# Fitting a minibinder to a dual specificity phosphatase

The starting design is a 90-residue minibinder that sets a helix against a largely hydrophobic surface, flanked by its β-strands and a second helix. Its target is a dual specificity phosphatase catalytic domain-containing protein from Neopterygii, possibly represented only in part.

Target sequence: MGNGVNKVLPGLYLGNFKDARDREQLARHNITHILSIHDSAAPLLQEMTYLCIPAADLPTQNLTQYFKESISFMHESRLKGEGCLVHCTGHG

Starting binder: MEIELPFDDEYVLILRREGSGRYRIYVYRKDGDKRELINSVVVSKKLLMIVAAYYAAVSDNPENKKLFEKLLKEIEKEEEKEAKKKKKKQ

This is the structural model for those sequences.
């Protein structure tokens, strides 16, 4: 698929690290929440609300411990009528 | 592997394994009795699991919990196969 975010629900998008830094694209889709999933995840843009999950090469069982927190985070933005971007490590 | 996760009366996901560690999410929007493919994206295991978990948790479909558990089991099998390959290739 091409560059840019990929809508999977109203208000929920998937993308890569480039998308997570692209202020114009984030604004265009009204994205206010960024869920970052990688071992060095950290907030980058001041105006965004972040959830950072250190889940690089975790087995499936260990990743499940973050599901409840992730679900709440993604749902919070949708309840506000805003968007959430979910992305993993960088240059994929 | 191919798993269908309805979300509501407007959206359904179809999840398909494309290769080792690669999965495809198909997003369909329902229009009456028809459905229209609106997006298809290749994702990592991690992104697949998070999106599927969200769909299962907030959807109205009672079967989605079962389907999500089936998805997790299939991914664990894939991880075990990959781990064995790495040890052998040593």
């Amino acid at each position: 698929m091409g560059n840019g975010v990929n809508k999977v629900l109203p208000g929920l998008y998937l993308g890569n690290f480039k998308d997570a830094r692209d202020r114009e694209q984030l604004a265009r889709h009204n994205i206010t929440h960024i869920l970052s999933i990688h071992d060095s995840a950290a907030p980058l843009l001041q105006e965004m609300t972040y959830l950072c999950i250190p889940a690089a090469d975790l087995p499936t069982q260990n990743l499940t411990q973050y599901f409840k927190e992730s679900i709440s985070f993604m749902h919070e933005s949708r309840l506000k009528g805003e968007g959430c971007l979910v992305h993993c490590t960088g240059h994929g | 592997m191919e798993i269908e996760l309805p979300f509501d009366d407007e959206y359904v996901l179809i999840l398909r394994r494309e290769g080792s560690g690669r999965y495809r999410i198909y997003v369909y929007r329902k229009d009456g009795d028809k459905r229209e493919l609106i997006n298809s994206v290749v994702v990592s295991k991690k992104l697949l699991m998070i999106v599927a978990a969200y769909y299962a948790a907030v959807s109205d479909n009672p079967e989605n919990k079962k389907l999500f558990e089936k998805l997790l089991k299939e991914i664990e099998k894939e991880e075990e196969k990959e781990a064995k390959k790495k040890k052998k290739k040593q």

Every structure and effect here comes from a computer model's assessment of the interface, not from measurement. Target residues are labelled as such; all others are the binder's.

Along helix 1, Leu47, Ile50 and Tyr54 lie against target residues including Val86, Phe67 and Met74. The strands meet the target's Asn6 to Pro10 stretch, while helix 2 reaches its loop at Pro59 and Thr60. Each round starts from the best design so far, the current lead.

## The central helix and neighbouring strands

What happens to helix 1 with threonine in place of Leu47, methionine in place of Val51 and isoleucine in place of Tyr54?

Result: The modelled interface deteriorates sharply, and the starting design stays. Leu47 had rested on target Val86, His87 and Cys88, and Val51 on target Leu14. Tyr54 had covered a broad hydrophobic patch while hydrogen bonding to target His75 and Arg78. The variant cannot be placed reliably, so its contacts are unknown. Lost packing is a plausible cause, but no single change can be blamed.

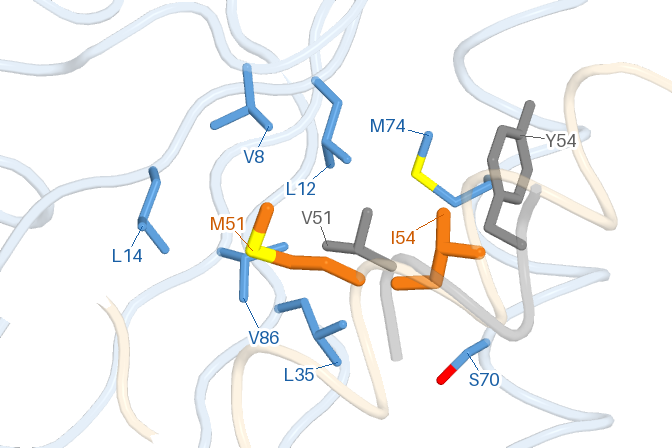
Isoleucine in place of Tyr54 and methionine in place of Val51 near target Leu12, Leu14 and Met74, with old side chains gray, new ones orange and target residues blue. Dashes in these pictures mark polar contacts in a single prediction; the text counts only contacts that most of the models share.

How about lysine in place of Ile25 and tyrosine in place of Val27 on strand 3, with tryptophan in place of Leu72 on helix 2?

Result: This set is expected to reduce affinity greatly and is dropped. Position 25 trades a graze of target Leu14 for a hydrogen bond to target Asn6, position 27 shifts from target Val8 to Lys7, and Trp72 finds no steady partner. Tyr11 loses target Leu9 and Pro10, suggesting that the strands have been displaced.

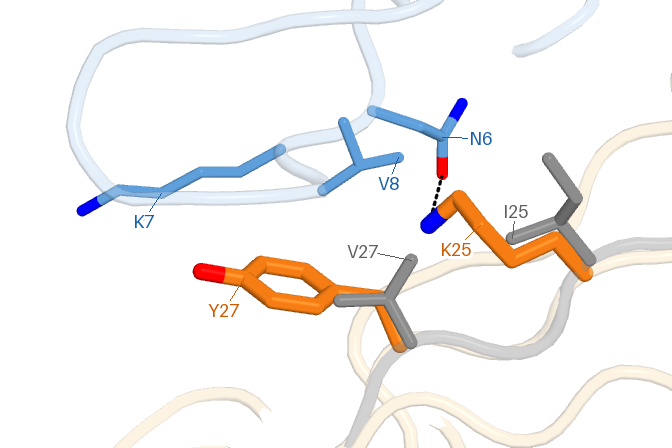
Lysine in place of Ile25 and tyrosine in place of Val27 beside target Asn6, Lys7 and Val8, with the old binder overlaid on the new pose.

On strand 4, what does serine in place of Asn39 do?

Result: It is predicted to be tolerated, without gain, so Asn39 stays. Asparagine hydrogen bonds to the backbone of target Lys7, whereas the shorter serine only brushes that residue and target Asn6. This bond seems dispensable by itself.

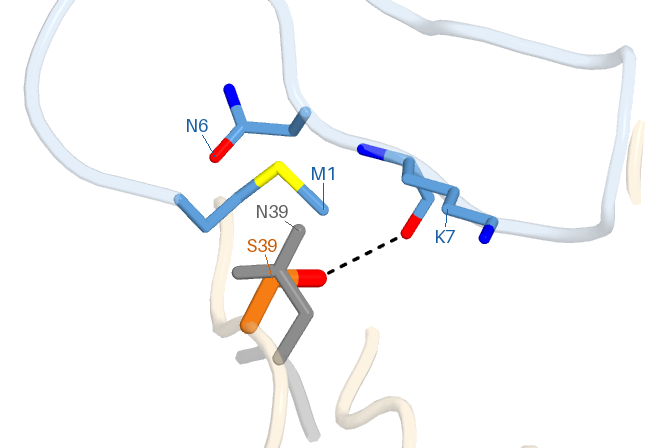
Serine in place of Asn39 near target Asn6 and Lys7.

## Helix 2 and the target loop

How does the design fare with leucine in place of Glu79?

Result: It is far less likely to bind, by the model, and Glu79 is retained. Glutamate lies against target Pro59 and Thr60, hydrogen bonding to the threonine's backbone and side chain. Leucine still touches the threonine but cannot form those bonds. Tyr11 and Val27 also lose their target contacts, so this polar attachment may help orient the whole binder.

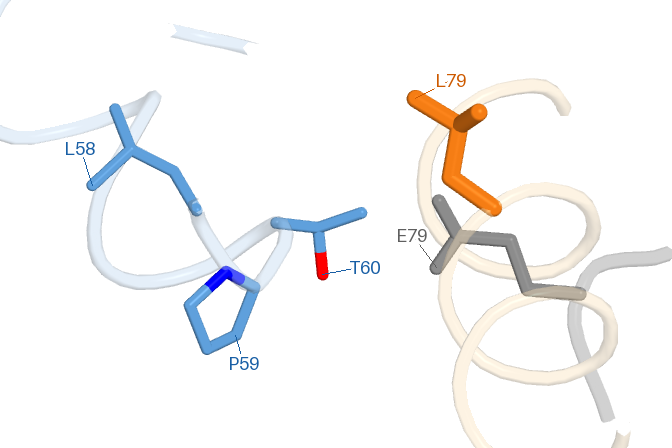
Leucine in place of Glu79 beside target Leu58, Pro59 and Thr60.

One turn back along the helix, what follows from valine in place of Ile75?

Result: The modelled interface improves, and Val75 joins the current lead. Both side chains only skim target Thr60, and Met49 stops resting on that residue. Valine is one carbon smaller and might let the helices settle differently, but the contacts do not explain the gain.

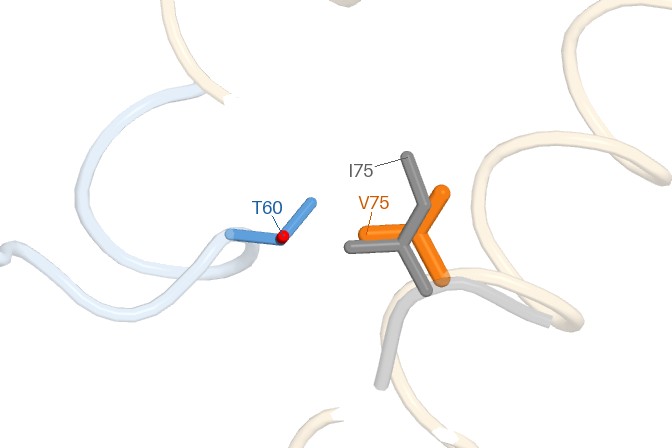
Valine in place of Ile75 near target Thr60.

## The strands and the hydrophobic centre

What about tryptophan in place of Tyr11, on strand 2?

Result: This change is expected to enhance affinity and is carried forward. Tryptophan keeps tyrosine's contacts with target Leu9 and Pro10 and extends to target Lys7. Its larger ring system probably helps by covering more of this stretch, where even lysine offers a hydrocarbon stem to lean on.

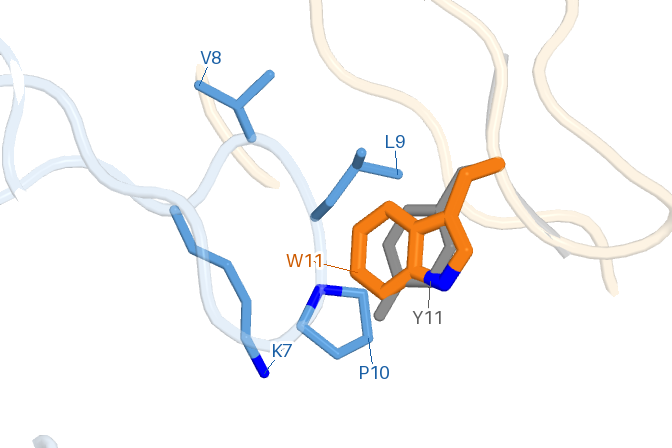
Tryptophan in place of Tyr11 alongside target Lys7, Val8, Leu9 and Pro10.

In the middle of helix 1, what comes of tyrosine in place of Ile50?

Result: The modelled interface holds about level, and Ile50 remains. Both residues contact target Ile37, Phe67 and Ser70. Tyrosine gives up target Met74 but reaches target Tyr66 and Leu63, hydrogen bonding to the latter's backbone. With Ala53 also losing target Ile71, gains and losses may cancel.

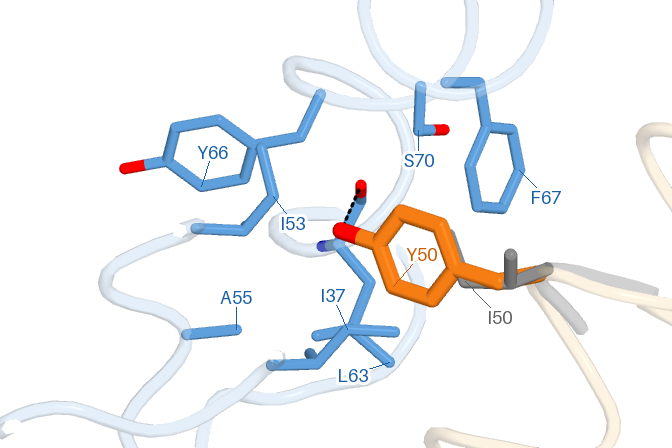
Tyrosine in place of Ile50 among target Ile37, Leu63, Tyr66 and Phe67.

Back on strand 3, how does methionine in place of Ile25 perform?

Result: Predicted affinity is essentially unchanged, so the current lead keeps isoleucine. Either side chain makes only glancing contact with target Leu14. Exchanging a branched hydrophobic residue for a flexible one apparently matters little at this margin.

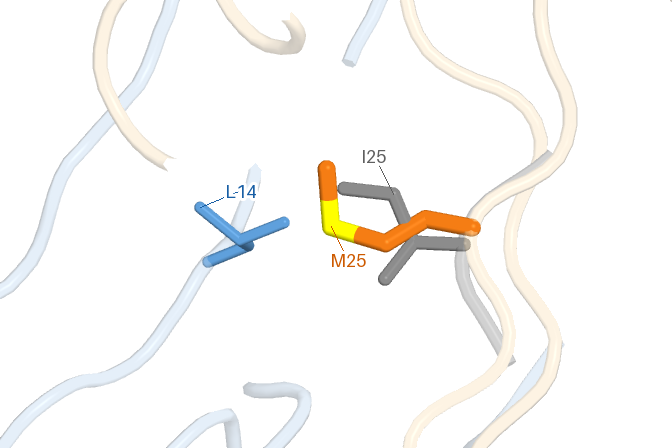
Methionine in place of Ile25 near target Leu14.

What if strand 3 has alanine in place of Val27, helix 1 leucine in place of Tyr55, and helix 2 leucine in place of Phe68?

Result: The combination is predicted to be tolerated, but is not adopted. Ala27 still meets target Val8. Leu55 lacks tyrosine's hydrogen bond to that residue's backbone and scarcely reaches target Leu9, while Leu68 largely withdraws from target Phe67. New contacts may compensate: Trp11 and Leu13 meet target Val8, and Phe7 meets target Arg78.

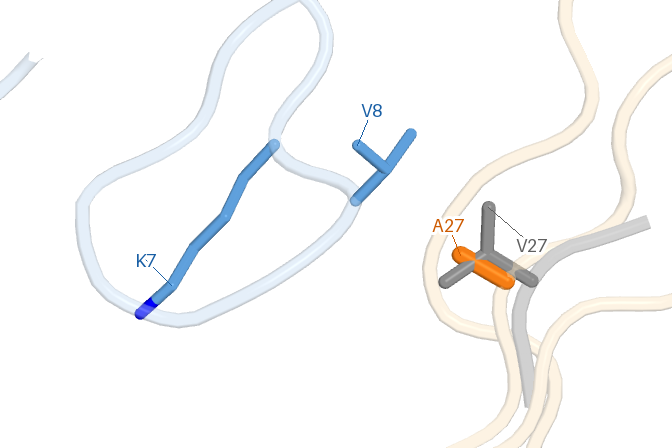
Alanine in place of Val27, one of this round's changes, beside target Lys7 and Val8.

And alanine in place of Val27 alone?

Result: The design is about as likely to bind, by the model, and Val27 stays. The contact with target Val8 survives, and Trp11 now touches that residue too. A methyl group appears to suffice here.

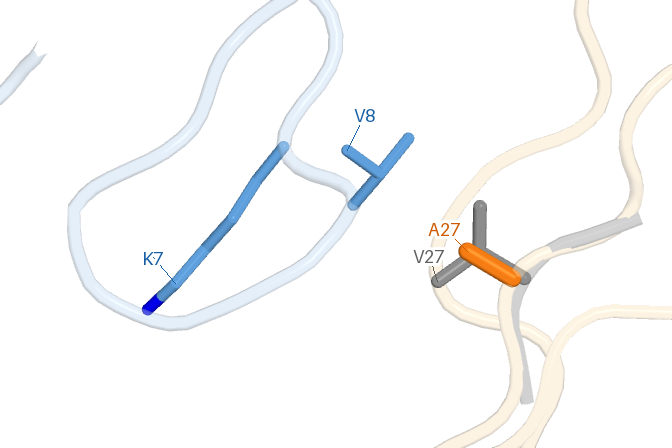
Alanine in place of Val27 as a single change, near target Lys7 and Val8.

## Helix 1 from end to end, and its surroundings

Near the start of helix 1, what is the effect of phenylalanine in place of Lys46?

Result: It is predicted to leave the complex about as stable, and is not kept. In the current lead, lysine lies against target Ile37, Ala55 and Cys88. The ring loses the cysteine but adds target Ala56, Asp57, Leu58 and Leu63. A positive charge therefore seems unnecessary, and wider contact is not automatically better.

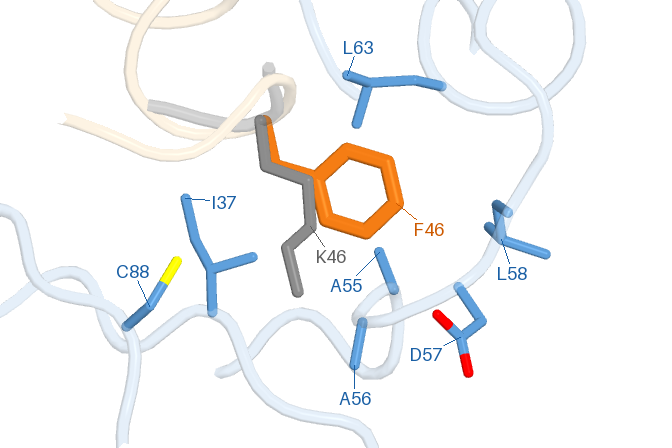
Phenylalanine in place of Lys46 among target Ile37, Ala55, Asp57 and Leu63.

What should we expect from leucine in place of Ile38 on strand 4, serine in place of Val58 on helix 1 and leucine in place of Val75 on helix 2?

Result: Together they are predicted to be severely damaging and are discarded. Position 58 exchanges packing against target His75 for a hydrogen bond to target Arg78. Position 38 has no lasting target contact either way, and position 75 loses its faint touch on target Thr60. Elsewhere, Trp11 loses target Leu9. The new bond may be a poor substitute for nonpolar packing, though either leucine could instead disturb the binder's own fold.

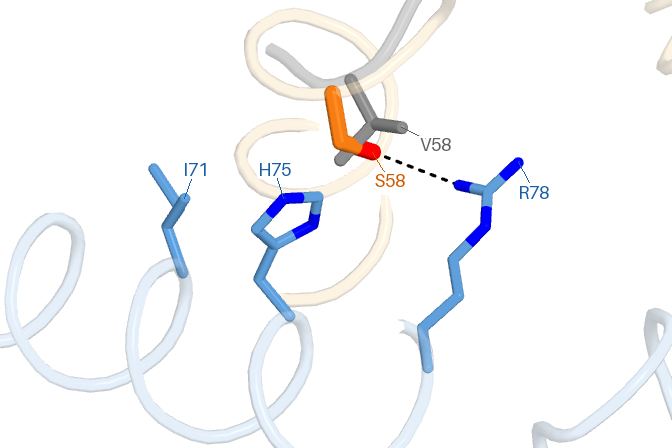
Serine in place of Val58 near target Ile71, His75 and Arg78.

How does the complex respond to methionine in place of Trp11, leucine in place of Val41 on strand 4, and threonine in place of Ile50?

Result: These changes are predicted to destabilize it greatly, so the current lead stands. Met11 meets target Val8 instead of the wider stretch under tryptophan, and Leu41 keeps target Asn6 while adding target Leu14. Thr50 retains target Met74 and hydrogen bonds to target Tyr66, but abandons target Ile37, Phe67 and Ser70. Reduced hydrophobic cover at positions 11 and 50 is a likely explanation, although the effects cannot be separated.

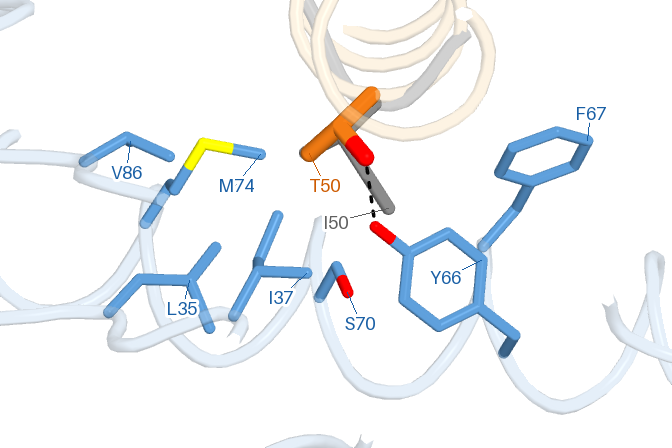
Threonine in place of Ile50 among target Ile37, Tyr66, Phe67 and Met74.

Where a loop enters helix 1, what happens with methionine in place of Ser44, arginine in place of Lys45 and arginine in place of Lys46?

Result: The trio is predicted to be advantageous, and all three enter the current lead. Arg45 keeps lysine's hydrogen bond to the backbone of target Leu58, adds one to the backbone of target Gln61, and leans on target Leu63. Arg46 preserves lysine's packing, spreads onto target Ala56, Asp57 and Leu63, and bonds to the backbone of target Ala55. Position 44 remains peripheral, grazing target Asp57 rather than Cys88. Arginine's flat, donor-rich tip plausibly suits this loop's carbonyls, but the credit belongs to the set.

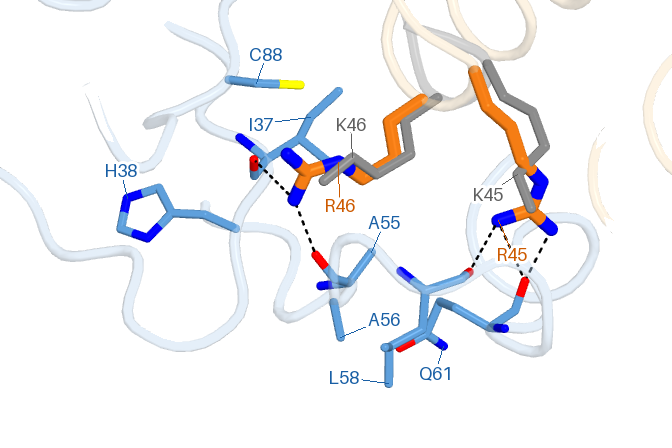
Arginines in place of Lys45 and Lys46 beside target Ala55, Ala56, Leu58 and Gln61.

What, then, of leucine in place of Ile25, proline in place of Arg45 and phenylalanine in place of Leu47?

Result: Binding becomes much less likely, by the model, and none is kept. Proline cannot donate hydrogen bonds, and arginine's links to target Leu58, Gln61 and Leu63 disappear. Phe47 keeps target Val86 and His87 but trades target Leu14 for Ile37 and Cys88, while Leu25 still just brushes target Leu14. Arg46 loses target Ala55 and Asp57. A loosened hold on the loop may be responsible, as may crowding by the new ring.

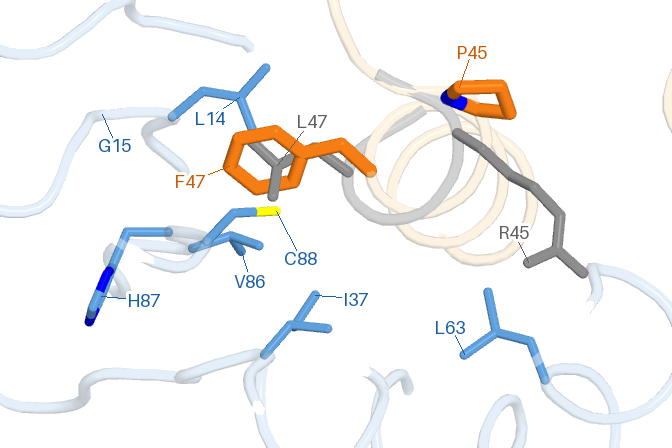
Phenylalanine in place of Leu47 and proline in place of Arg45, with target Ile37, Leu63, Val86 and His87.

## The loop before strand 2

Does reversing a charge, with lysine in place of Asp9, make a difference?

Result: The modelled interface is about as good as before, and Asp9 stays. Neither residue holds a contact with the target, which probably explains the indifference. Elsewhere, Arg45 gains target Pro59 and Leu47 loses target Leu14.

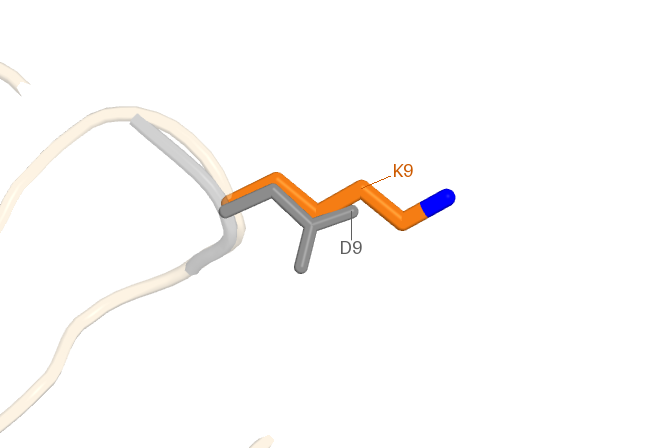
Lysine in place of Asp9, with no target residue near enough to show.

## What the target wants from a binder

The best design overall carries Trp11, Met44, Arg45, Arg46 and Val75. Its modelled interface is greatly improved over the start and is predicted with confidence.

Final binder: MEIELPFDDEWVLILRREGSGRYRIYVYRKDGDKRELINSVVVMRRLLMIVAAYYAAVSDNPENKKLFEKLLKEVEKEEEKEAKKKKKKQ

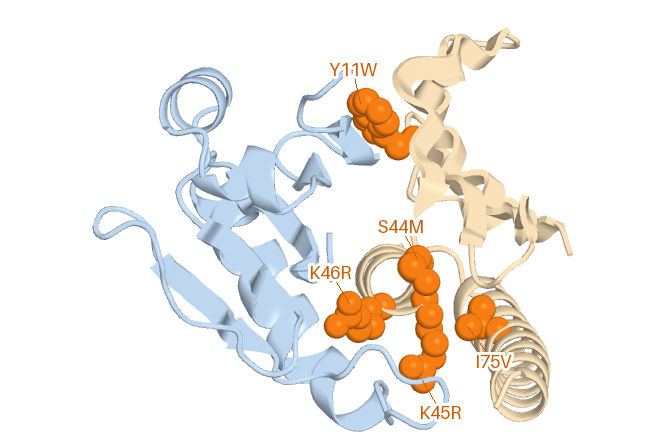
The whole final complex, with the target pale blue, the binder pale orange and side chains that differ from the start as orange spheres.

The predictions favor a hydrophobic face on helix 1, built from Leu47, Ile50, Val51, Tyr54 and Val58, with the tyrosine also bonding to target His75 and Arg78. Position 50 accepts isoleucine or tyrosine. On one flank, they favor a broad aromatic residue at position 11, over target Lys7, Leu9 and Pro10. On the other, they favor arginines at 45 and 46 reaching the target loop's backbone, introduced together with Met44. On helix 2, they prefer valine to isoleucine at 75 and glutamate to leucine at 79, although Glu79 ends up resting on target Pro59 without its original hydrogen bonds.

There is predicted latitude for lysine at 9, methionine at 25, alanine at 27, serine at 39 and phenylalanine instead of lysine at 46. The predictions discourage small polar residues on the helix's hydrophobic face, proline at 45, and added charge and bulk on strand 3, though each of these warnings rests on combined changes.